Side-chain substitutions in an antibody Fv directed at a DUF2513 domain-containing protein

The target, from a DUF2513 domain-containing protein, had the sequence: MTIAGYIKQRFSYIGEMSDVGASDFALDFGFNADKEASTEDKKLIGTLIDGFIEKNILHPTSVDESGFSASWSVDSIKTHIKLLLKKYGIDLNEETAAIVGLSVIKDVSDIW

The starting Fv, comprising VH and VL, had the sequences: VH: EVTLKESGPALVKPTQTLTLTCTFSGFSLSKPFVQVGWIRQPPGKALEWLANIGPNDDKYYNPSLKNRLTISKDTSKNQVVLTMTNMDPVDTATYYCARVKFRIFDVWGQGTMVTVSS VL: DIQMTQSPSSLSASVGDRVTITCLASEDIDDKLAWYQQKPGKAPKLLIYAASDLQSGVPSRFSGSGSGTDYTLTISSLQPEDFATYYCQQGRTLPYTFGGGTKVEIK

In silico complex, binder last:
Amino acid sequence: MTIAGYIKQRFSYIGEMSDVGASDFALDFGFNADKEASTEDKKLIGTLIDGFIEKNILHPTSVDESGFSASWSVDSIKTHIKLLLKKYGIDLNEETAAIVGLSVIKDVSDIW
Amino acid sequence: EVTLKESGPALVKPTQTLTLTCTFSGFSLSKPFVQVGWIRQPPGKALEWLANIGPNDDKYYNPSLKNRLTISKDTSKNQVVLTMTNMDPVDTATYYCARVKFRIFDVWGQGTMVTVSS
Amino acid sequence: DIQMTQSPSSLSASVGDRVTITCLASEDIDDKLAWYQQKPGKAPKLLIYAASDLQSGVPSRFSGSGSGTDYTLTISSLQPEDFATYYCQQGRTLPYTFGGGTKVEIK
Repeated sequence: MTIAGYIKQRFSYIGEMSDVGASDFALDFGFNADKEASTEDKKLIGTLIDGFIEKNILHPTSVDESGFSASWSVDSIKTHIKLLLKKYGIDLNEETAAIVGLSVIKDVSDIW
Repeated sequence: EVTLKESGPALVKPTQTLTLTCTFSGFSLSKPFVQVGWIRQPPGKALEWLANIGPNDDKYYNPSLKNRLTISKDTSKNQVVLTMTNMDPVDTATYYCARVKFRIFDVWGQGTMVTVSS
Repeated sequence: DIQMTQSPSSLSASVGDRVTITCLASEDIDDKLAWYQQKPGKAPKLLIYAASDLQSGVPSRFSGSGSGTDYTLTISSLQPEDFATYYCQQGRTLPYTFGGGTKVEIK
């Protein structure tokens, strides 16, 4: 399994990541996307992805590399999440989209 | 504040091996996902990328120099080391180390001038 | 390897002028482009990353634009401290490559 393939697999619990997005994620963090992932690669990348998802998608409270601050409005936080999803070609599943508030209004509208 | 400082010889004879050290201050190389690169600039010429070292000791070399370059990281000393074998007068340049983020060089050292001559 | 061609190689301009510098990649680099400023005897300084994103602490008179193979750095109103050499760099594929530089001189 390549490093890009492992990245796609690790993101799969929140949604579907594109092949190009997985390769861009690998290269952005200094990994060779096409290299066969070693056990140590998988451990480090798994830790990276878990922290990335927690801090940038589920609970954005950290300053990102572009200077975004978690003290911004709710609309600014949602815009930041949408930009990251677009950057890495991530299509959130319904459960995760509801958790982060990107489709909660739609689901509530359908029920209510 | 993150700073980088290059150190090494100012003068090297042809055929000798150059060893350059990059020392980080204000940031630890033991942090996850740290990537460091080396770039050189001959006098009055454009910049040339040499090598990067990334997480889990992943190493990347400019193919035109691949068999001459070795990059390593010593996190206990907060240092990155570049060696370049078989130096030639055309290798005369200022050598920079830089922190790599998102495939670009966001923090640079001051550079060190290396002259290769008899 | 991706070749980066900058133009012009040099230009002369006055304080307050609008300056544009172009960078042409030999193939599509998908906005993986950075711009650097270098003053004589100094290391390069990052200005722009991801083609159009301004690095923290860089004045807003600097902007980047373009896509695909064609990219532009613009200085909207040239200041005395902006006289320097500017380089583009692609980060799409290894080896990372730089443009030949554009020297901006006071007229």

Residues were numbered sequentially along each chain, not by an antibody scheme, and binder residues are marked VH or VL. No experiment stood behind the structures or binding outcomes; both were computed predictions.

The site comprised a helical, acidic patch on the target (D24 and D28, with L27 and F29 alongside), a loop containing G30, F31, N32 and K35, and a further helical surface bearing E40, D41, L44 and L48. In the starting model, CDR-H3 and VL addressed the acidic patch, CDR-H2 lay along the loop, and CDR-H1 met target F31, L44 and L48. Each variant was made from, and compared with, the best design so far, termed the reference.

(1) The first variant was VH F33->V/N56->D/D58->G. The phenylalanine had rested against target F31, L44 and L48, the asparagine had touched L44 and hydrogen-bonded to the E40 backbone, and the aspartate had paired with K35. With these substitutions, predicted affinity fell sharply, and no reliable pose emerged. Lost hydrophobic bulk and a new carboxylate near target E40 and D41 were plausible causes, although their effects could not be separated.

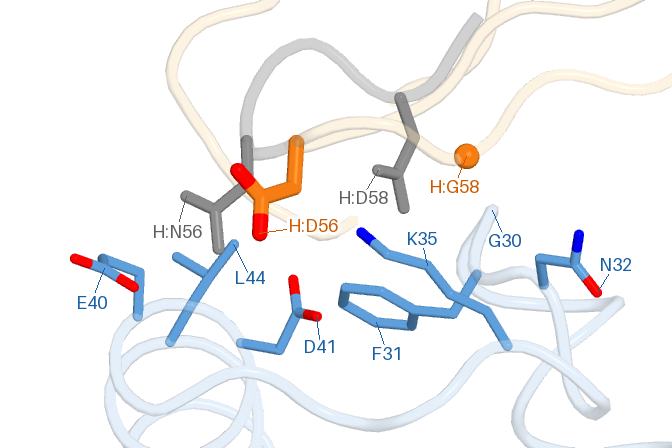
VH N56->D/D58->G near target K35, E40, D41 and L44, with old side chains in gray, new ones in orange and target residues in blue. Dashes in these pictures mark polar contacts in a single prediction; a bond that most other predictions lack is treated as absent in the text.

(2) VH K31->S replaced a CDR-H1 lysine that had no persistent contact with the target. It left the Fv a much weaker predicted binder, without a well-defined placement. Removing a positive charge might have lessened attraction to an acidic site, but the contacts offered no explanation.

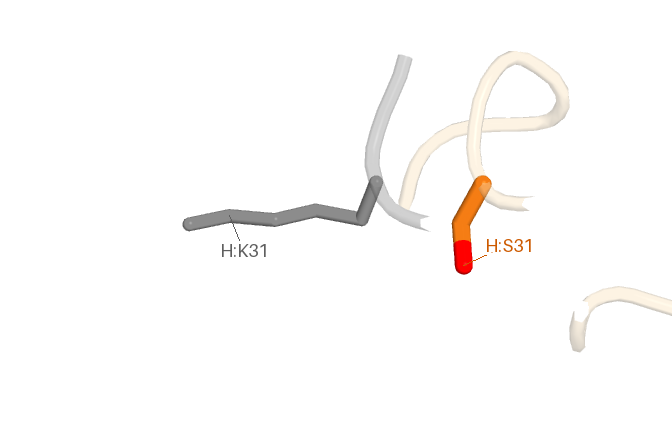
VH K31->S, with no target residue near enough to be drawn.

(3) VH R103->K altered the CDR-H3 arginine that formed salt bridges with target D24 and D28 and lay against L27. Incorporating it was predicted to reduce affinity severely, and the complex could not be modelled with confidence. Since charge was conserved, the loss suggested a need for the broad guanidinium group, which can span two carboxylates more readily than a single amine.

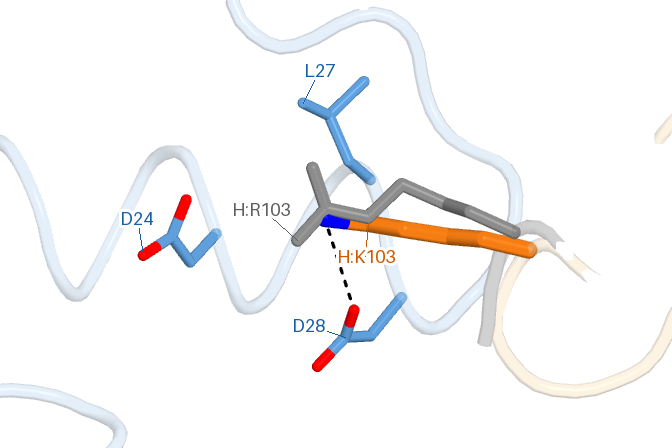
VH R103->K beside target D24, L27 and D28.

(4) VH K59->H changed a CDR-H2 residue that made no lasting target contact. With it, the Fv likely ranked above the reference in predicted binding, and it became the new reference. The backbone of VH H59 hydrogen-bonded to target N32, while VH Y60 lost its bond to that residue's backbone. VH D58 gained contact with target F31, and VH R103 engaged D24 and D28 more fully. The benefit therefore seemed to arise from a resettling of the interface.

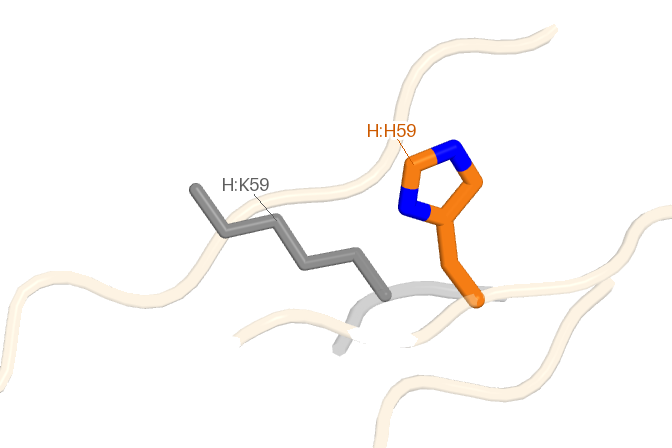
VH K59->H, with no target residue within drawing range.

(5) VH P32->W replaced a proline that only grazed target L44. Relative to the reference, predicted binding deteriorated greatly, and no dependable pose was obtained. The indole may have been too bulky, or CDR-H1 may have relied on proline to restrain its backbone.

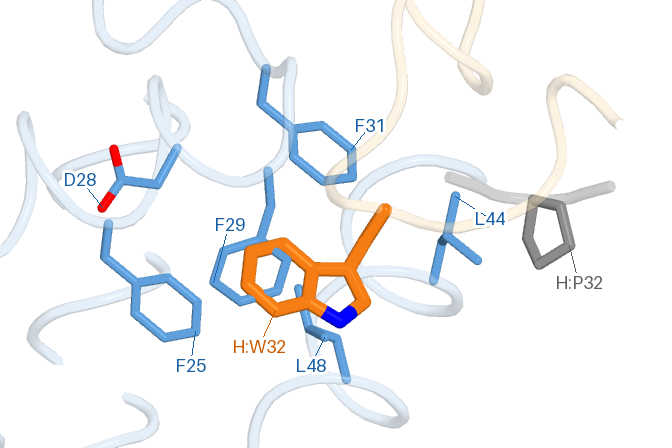
VH P32->W laid onto the reference pose, near target F29, F31, L44 and L48.

(6) VH D58->G removed a side chain that touched target F31, bonded to the N32 backbone and formed a salt bridge with K35, but also sat near D41. With glycine, the modelled hold on the target was essentially unchanged, and the reference was retained. The position no longer made any consistent contact, which suggested that the aspartate's favorable interactions had been roughly cancelled by repulsion from target D41.

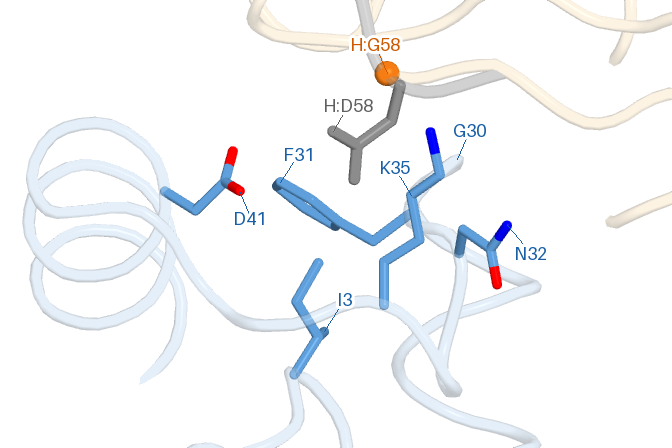
VH D58->G near target F31, N32, K35 and D41.

(7) VH F33->Y/P55->R/F102->R changed three nonpolar residues, which had respectively contacted target F31, L44 and L48; G30, F31 and L44; and D28 and F29. With this combination, computed affinity fell steeply, leaving the binding mode uncertain. Placing two charged arginines at closely packed positions was probably costly despite the acidity of the site, though no single substitution could be blamed.

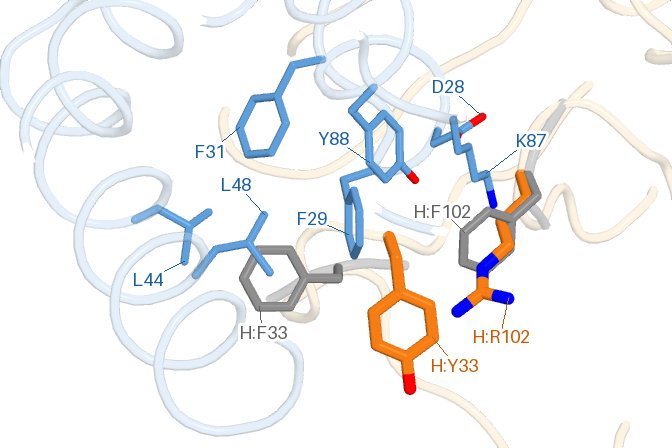
VH F33->Y/F102->R laid onto the reference pose, near target D28, F29, F31, L44 and L48.

(8) In VH P32->S/N56->D/R103->Y, the proline had brushed target L44, the asparagine had bonded to D41 and the E40 backbone, and the arginine had bridged D24 and D28. The substitutions left a far weaker predicted binder with no trustworthy pose. A likely reading was electrostatic, since a cation was withdrawn from one acidic patch and an anion added at the other.

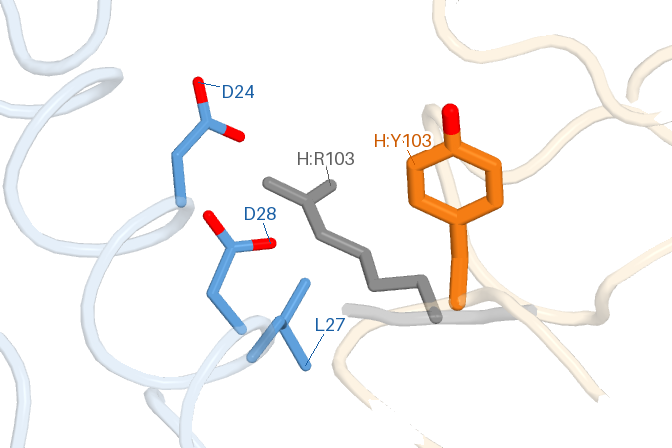
VH R103->Y laid onto the reference pose, beside target D24, L27 and D28.

(9) VH P55->V exchanged the CDR-H2 proline seated against target G30, F31 and L44. Incorporating valine was expected to reduce affinity greatly, and the Fv could not be placed reliably. As both residues are nonpolar and similar in size, the ring's shape or its control of the loop backbone probably mattered more than hydrophobicity.

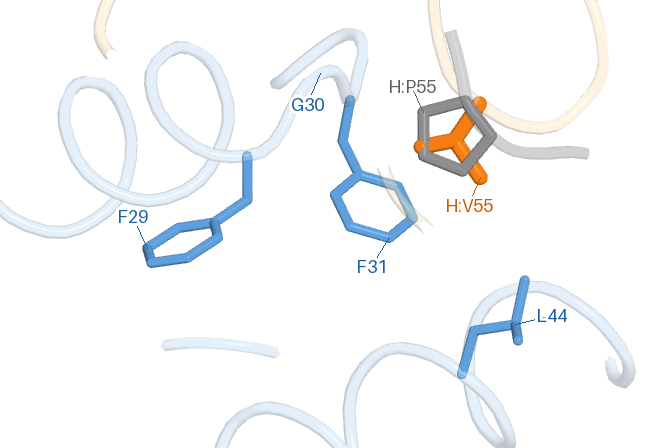
VH P55->V beside target F29, G30, F31 and L44.

(10) VH P32->Y put a phenolic side chain where proline had lightly touched target L44. With it, the Fv likely ranked below the reference in computed binding. The tyrosine found no stable partner. Elsewhere, VH N56 traded its bond to the target E40 backbone for contact with L44, and VL L94 reached target L27, while VH D58 and R103 lost some packing. These scattered shifts were consistent with proline helping to position the binding loops.

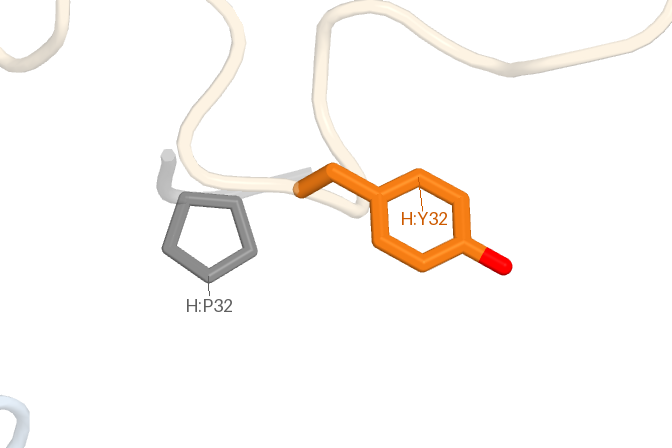
VH P32->Y, with the reference Fv laid onto the variant's pose and no target residue close enough to be drawn.

(11) VH D58->Y replaced the aspartate that engaged target F31, N32 and K35 close to the like-charged D41. Relative to the reference, predicted binding persisted about unchanged, and the substitution was not kept. Tyrosine contacted target I3, F31, N32, K35 and D41 and hydrogen-bonded to D41, but lacked the bond to the N32 backbone. VH Y60 gained two hydrogen bonds, whereas VH N56 and H59 each lost one, so gains and losses apparently balanced.

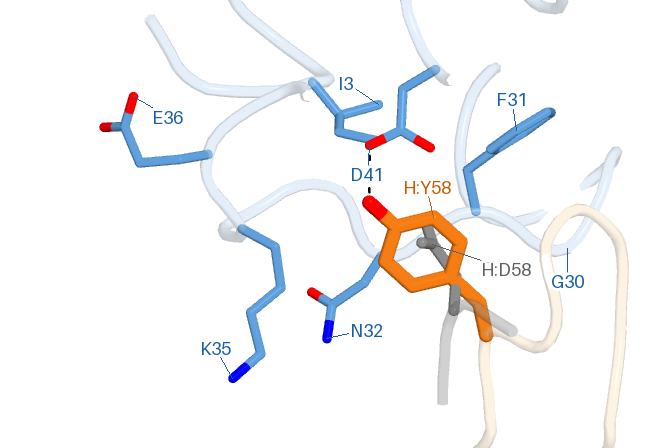
VH D58->Y among target I3, F31, N32, K35 and D41.

(12) VH F33->V/D58->F/Y60->S affected the phenylalanine against target F31, L44 and L48, the aspartate paired with K35, and the tyrosine against L27 and N32. With these substitutions, the predicted hold loosened drastically, and no convincing complex was found. Shrinking two aromatic residues may have stripped away too much packing surface, although none of the three changes was isolated.

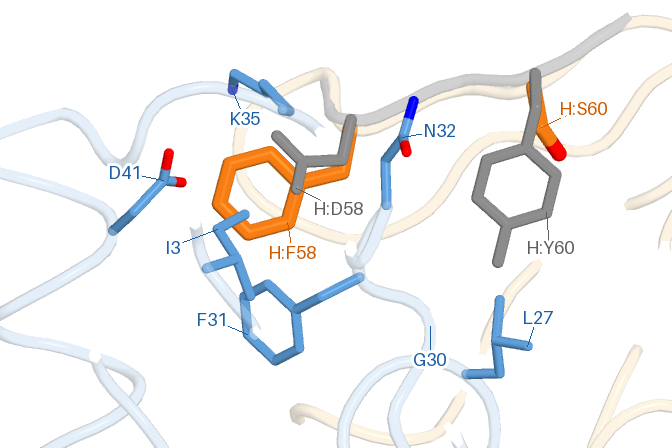
VH D58->F/Y60->S laid onto the reference pose, near target L27, F31, N32, K35 and D41.

(13) VH D58->H put an imidazole in place of the carboxylate that met target F31, N32 and K35 near D41. With histidine, predicted affinity rose substantially, and the variant became the reference. The ring fitted against target I3, F31, K35 and D41 and hydrogen-bonded to both D41 and the N32 backbone. VH Q35 and Y60 gained bonds to the target backbone, while VH H59 lost its bond and VH N56 its packing against target E40. Glycine and tyrosine had also removed the negative charge, so the advantage probably lay in combining ring packing with both hydrogen bonds.

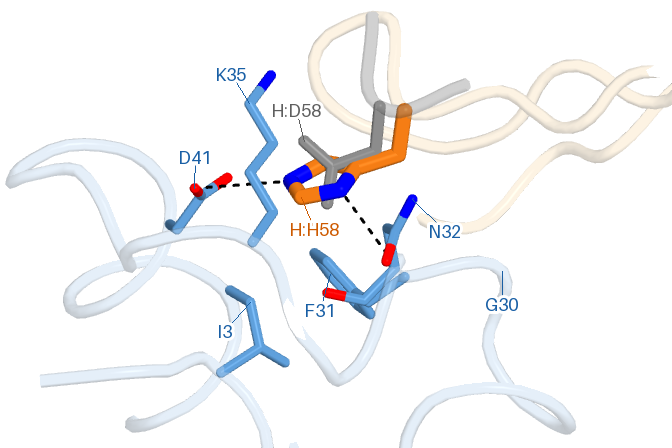
VH D58->H among target I3, F31, N32, K35 and D41.

(14) VH H58->Q substituted an amide for the ring lodged among target I3, F31, K35 and D41. It left the Fv a much weaker binder in the prediction. Glutamine preserved the hydrogen bonds to target N32 and D41 but lost the packing against I3 and D41, and VH F102 parted from target F29. The two bonds thus appeared insufficient without a flat, rigid ring.

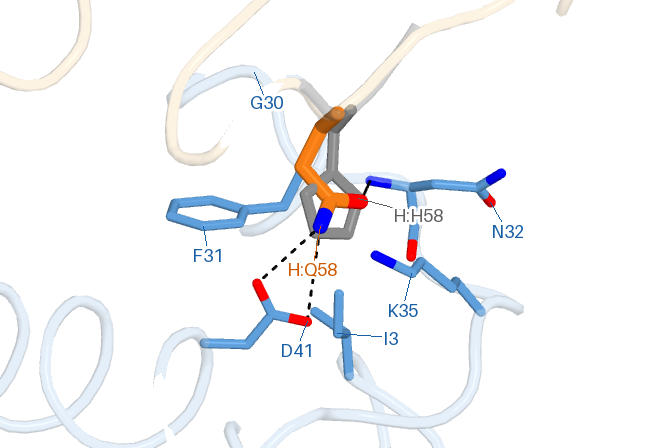
VH H58->Q among target I3, F31, N32, K35 and D41.

(15) VL R92->K altered a CDR-L3 arginine that formed a salt bridge with target D24. Incorporating lysine was not predicted to alter affinity appreciably, and the reference stood. The lysine made no regular target contact, implying that this bridge was dispensable, perhaps because VH R103 already paired with the same aspartate.

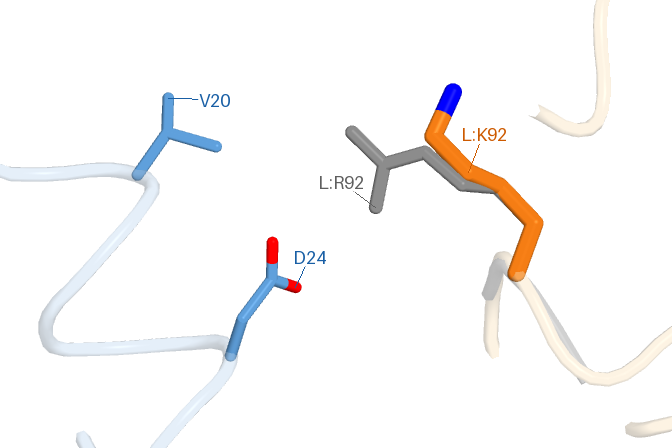
VL R92->K near target V20 and D24.

(16) VH P55->W/H58->D/R103->V replaced the proline against target G30 and F31, the histidine bonded to N32 and D41, and the arginine spanning D24 and D28. Relative to the reference, modelled binding deteriorated severely, with no secure pose. Crowding at the target loop, renewed repulsion from D41 and the loss of two salt bridges could each have contributed.

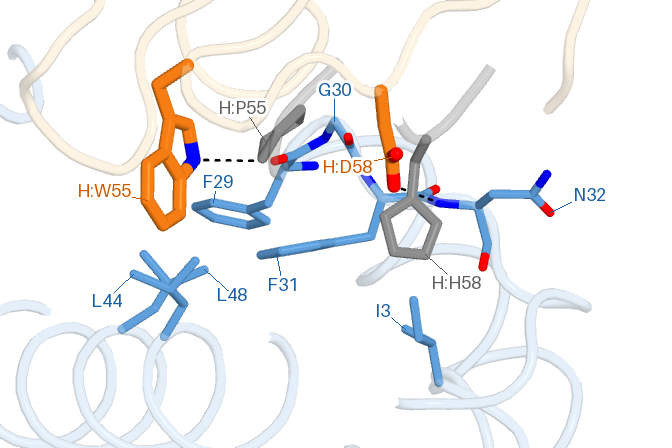
VH P55->W/H58->D near target I3, G30, F31, N32 and L44.

(17) VH H59->L changed a histidine that, in this reference, only skimmed target N32. With leucine, the predicted hold on the target loosened. The new residue touched target N32 just as faintly, so the contacts did not account for the difference.

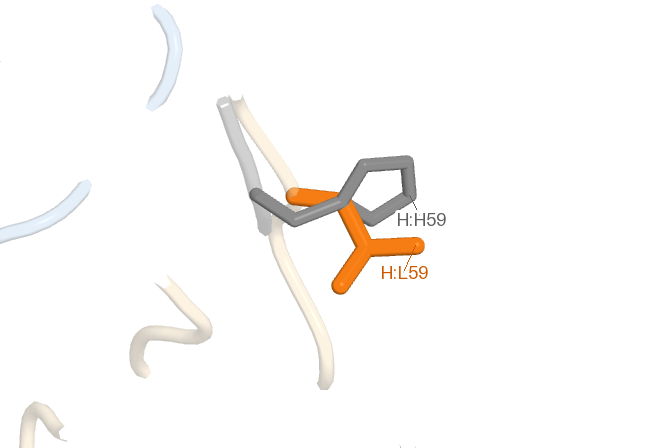
VH H59->L, with no target residue close enough to appear.

(18) VH K31->S/F33->Y was combined with VL D31->Y. Of the original residues, only the phenylalanine had made consistent contacts, with target F31, L44 and L48. With these substitutions, predicted affinity rose, and all three were carried forward. VH Y33 stayed against target L44 and L48 and hydrogen-bonded to the L44 backbone, although both it and VH Y60 ceased to pack against target F31. VH P32 settled onto target L44, and VH N56 gained a bond to target S38 and contact with E40. Neither VH S31 nor VL Y31 engaged the target steadily. The added hydroxyl at VH 33 was a plausible contributor, but could not be credited alone. The contacts did not reveal why VH K31->S, so damaging in variant 2, was tolerated here.

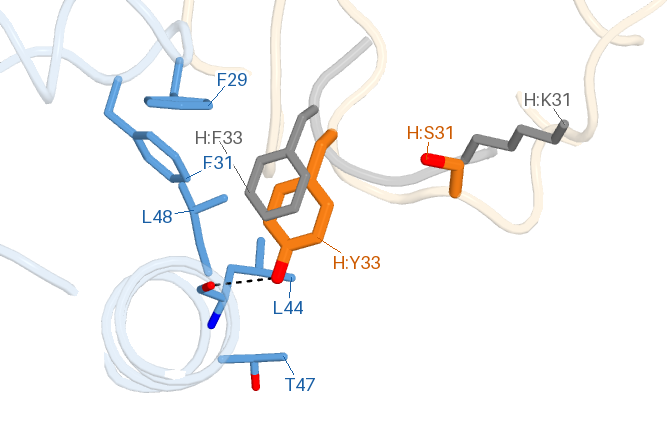
VH K31->S/F33->Y with target F29, F31, L44, T47 and L48.

Variant 18 was the best design overall and was predicted to bind far better than the starting Fv. It carried VH K31->S/F33->Y/D58->H/K59->H and VL D31->Y.

Its sequences were: VH: EVTLKESGPALVKPTQTLTLTCTFSGFSLSSPYVQVGWIRQPPGKALEWLANIGPNDHHYYNPSLKNRLTISKDTSKNQVVLTMTNMDPVDTATYYCARVKFRIFDVWGQGTMVTVSS VL: DIQMTQSPSSLSASVGDRVTITCLASEDIDYKLAWYQQKPGKAPKLLIYAASDLQSGVPSRFSGSGSGTDYTLTISSLQPEDFATYYCQQGRTLPYTFGGGTKVEIK

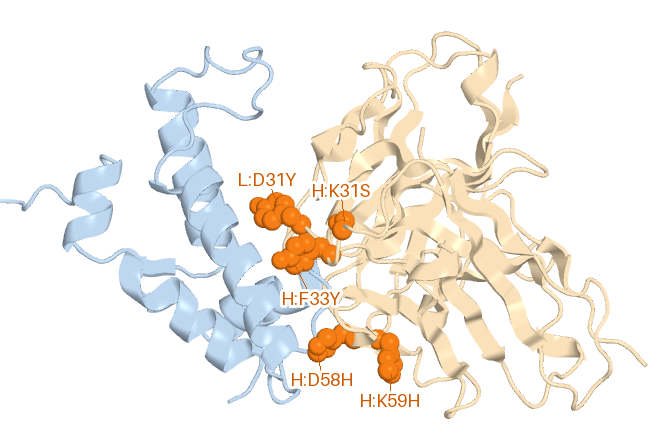
The whole final complex, with the target in pale blue, the Fv in pale orange and side chains that differ from the start as orange spheres.

Taken together, the predictions favored an interface carried mainly by VH. At target D24 and D28 they favored arginine at VH 103, where even lysine was a poor replacement, whereas the salt bridge from VL 92 mattered little. At the target loop they favored histidine at VH 58, a compact ring able to reach target I3 while bonding to N32 and D41, together with histidine at VH 59 for less evident reasons. Against target L44 and L48, the best models had an aromatic residue at VH 33, with tyrosine in the final combination. Proline was preferred to the alternatives tried at VH 32 and 55. VH N56, Y60 and F102 supplied further hydrogen bonds and packing, although they were changed only in combinations. The predictions argued against bulky residues at VH 32 and, more tentatively, against carboxylates facing target E40 and D41, arginines at the packed positions VH 55 and 102, and smaller side chains in place of the interface aromatics.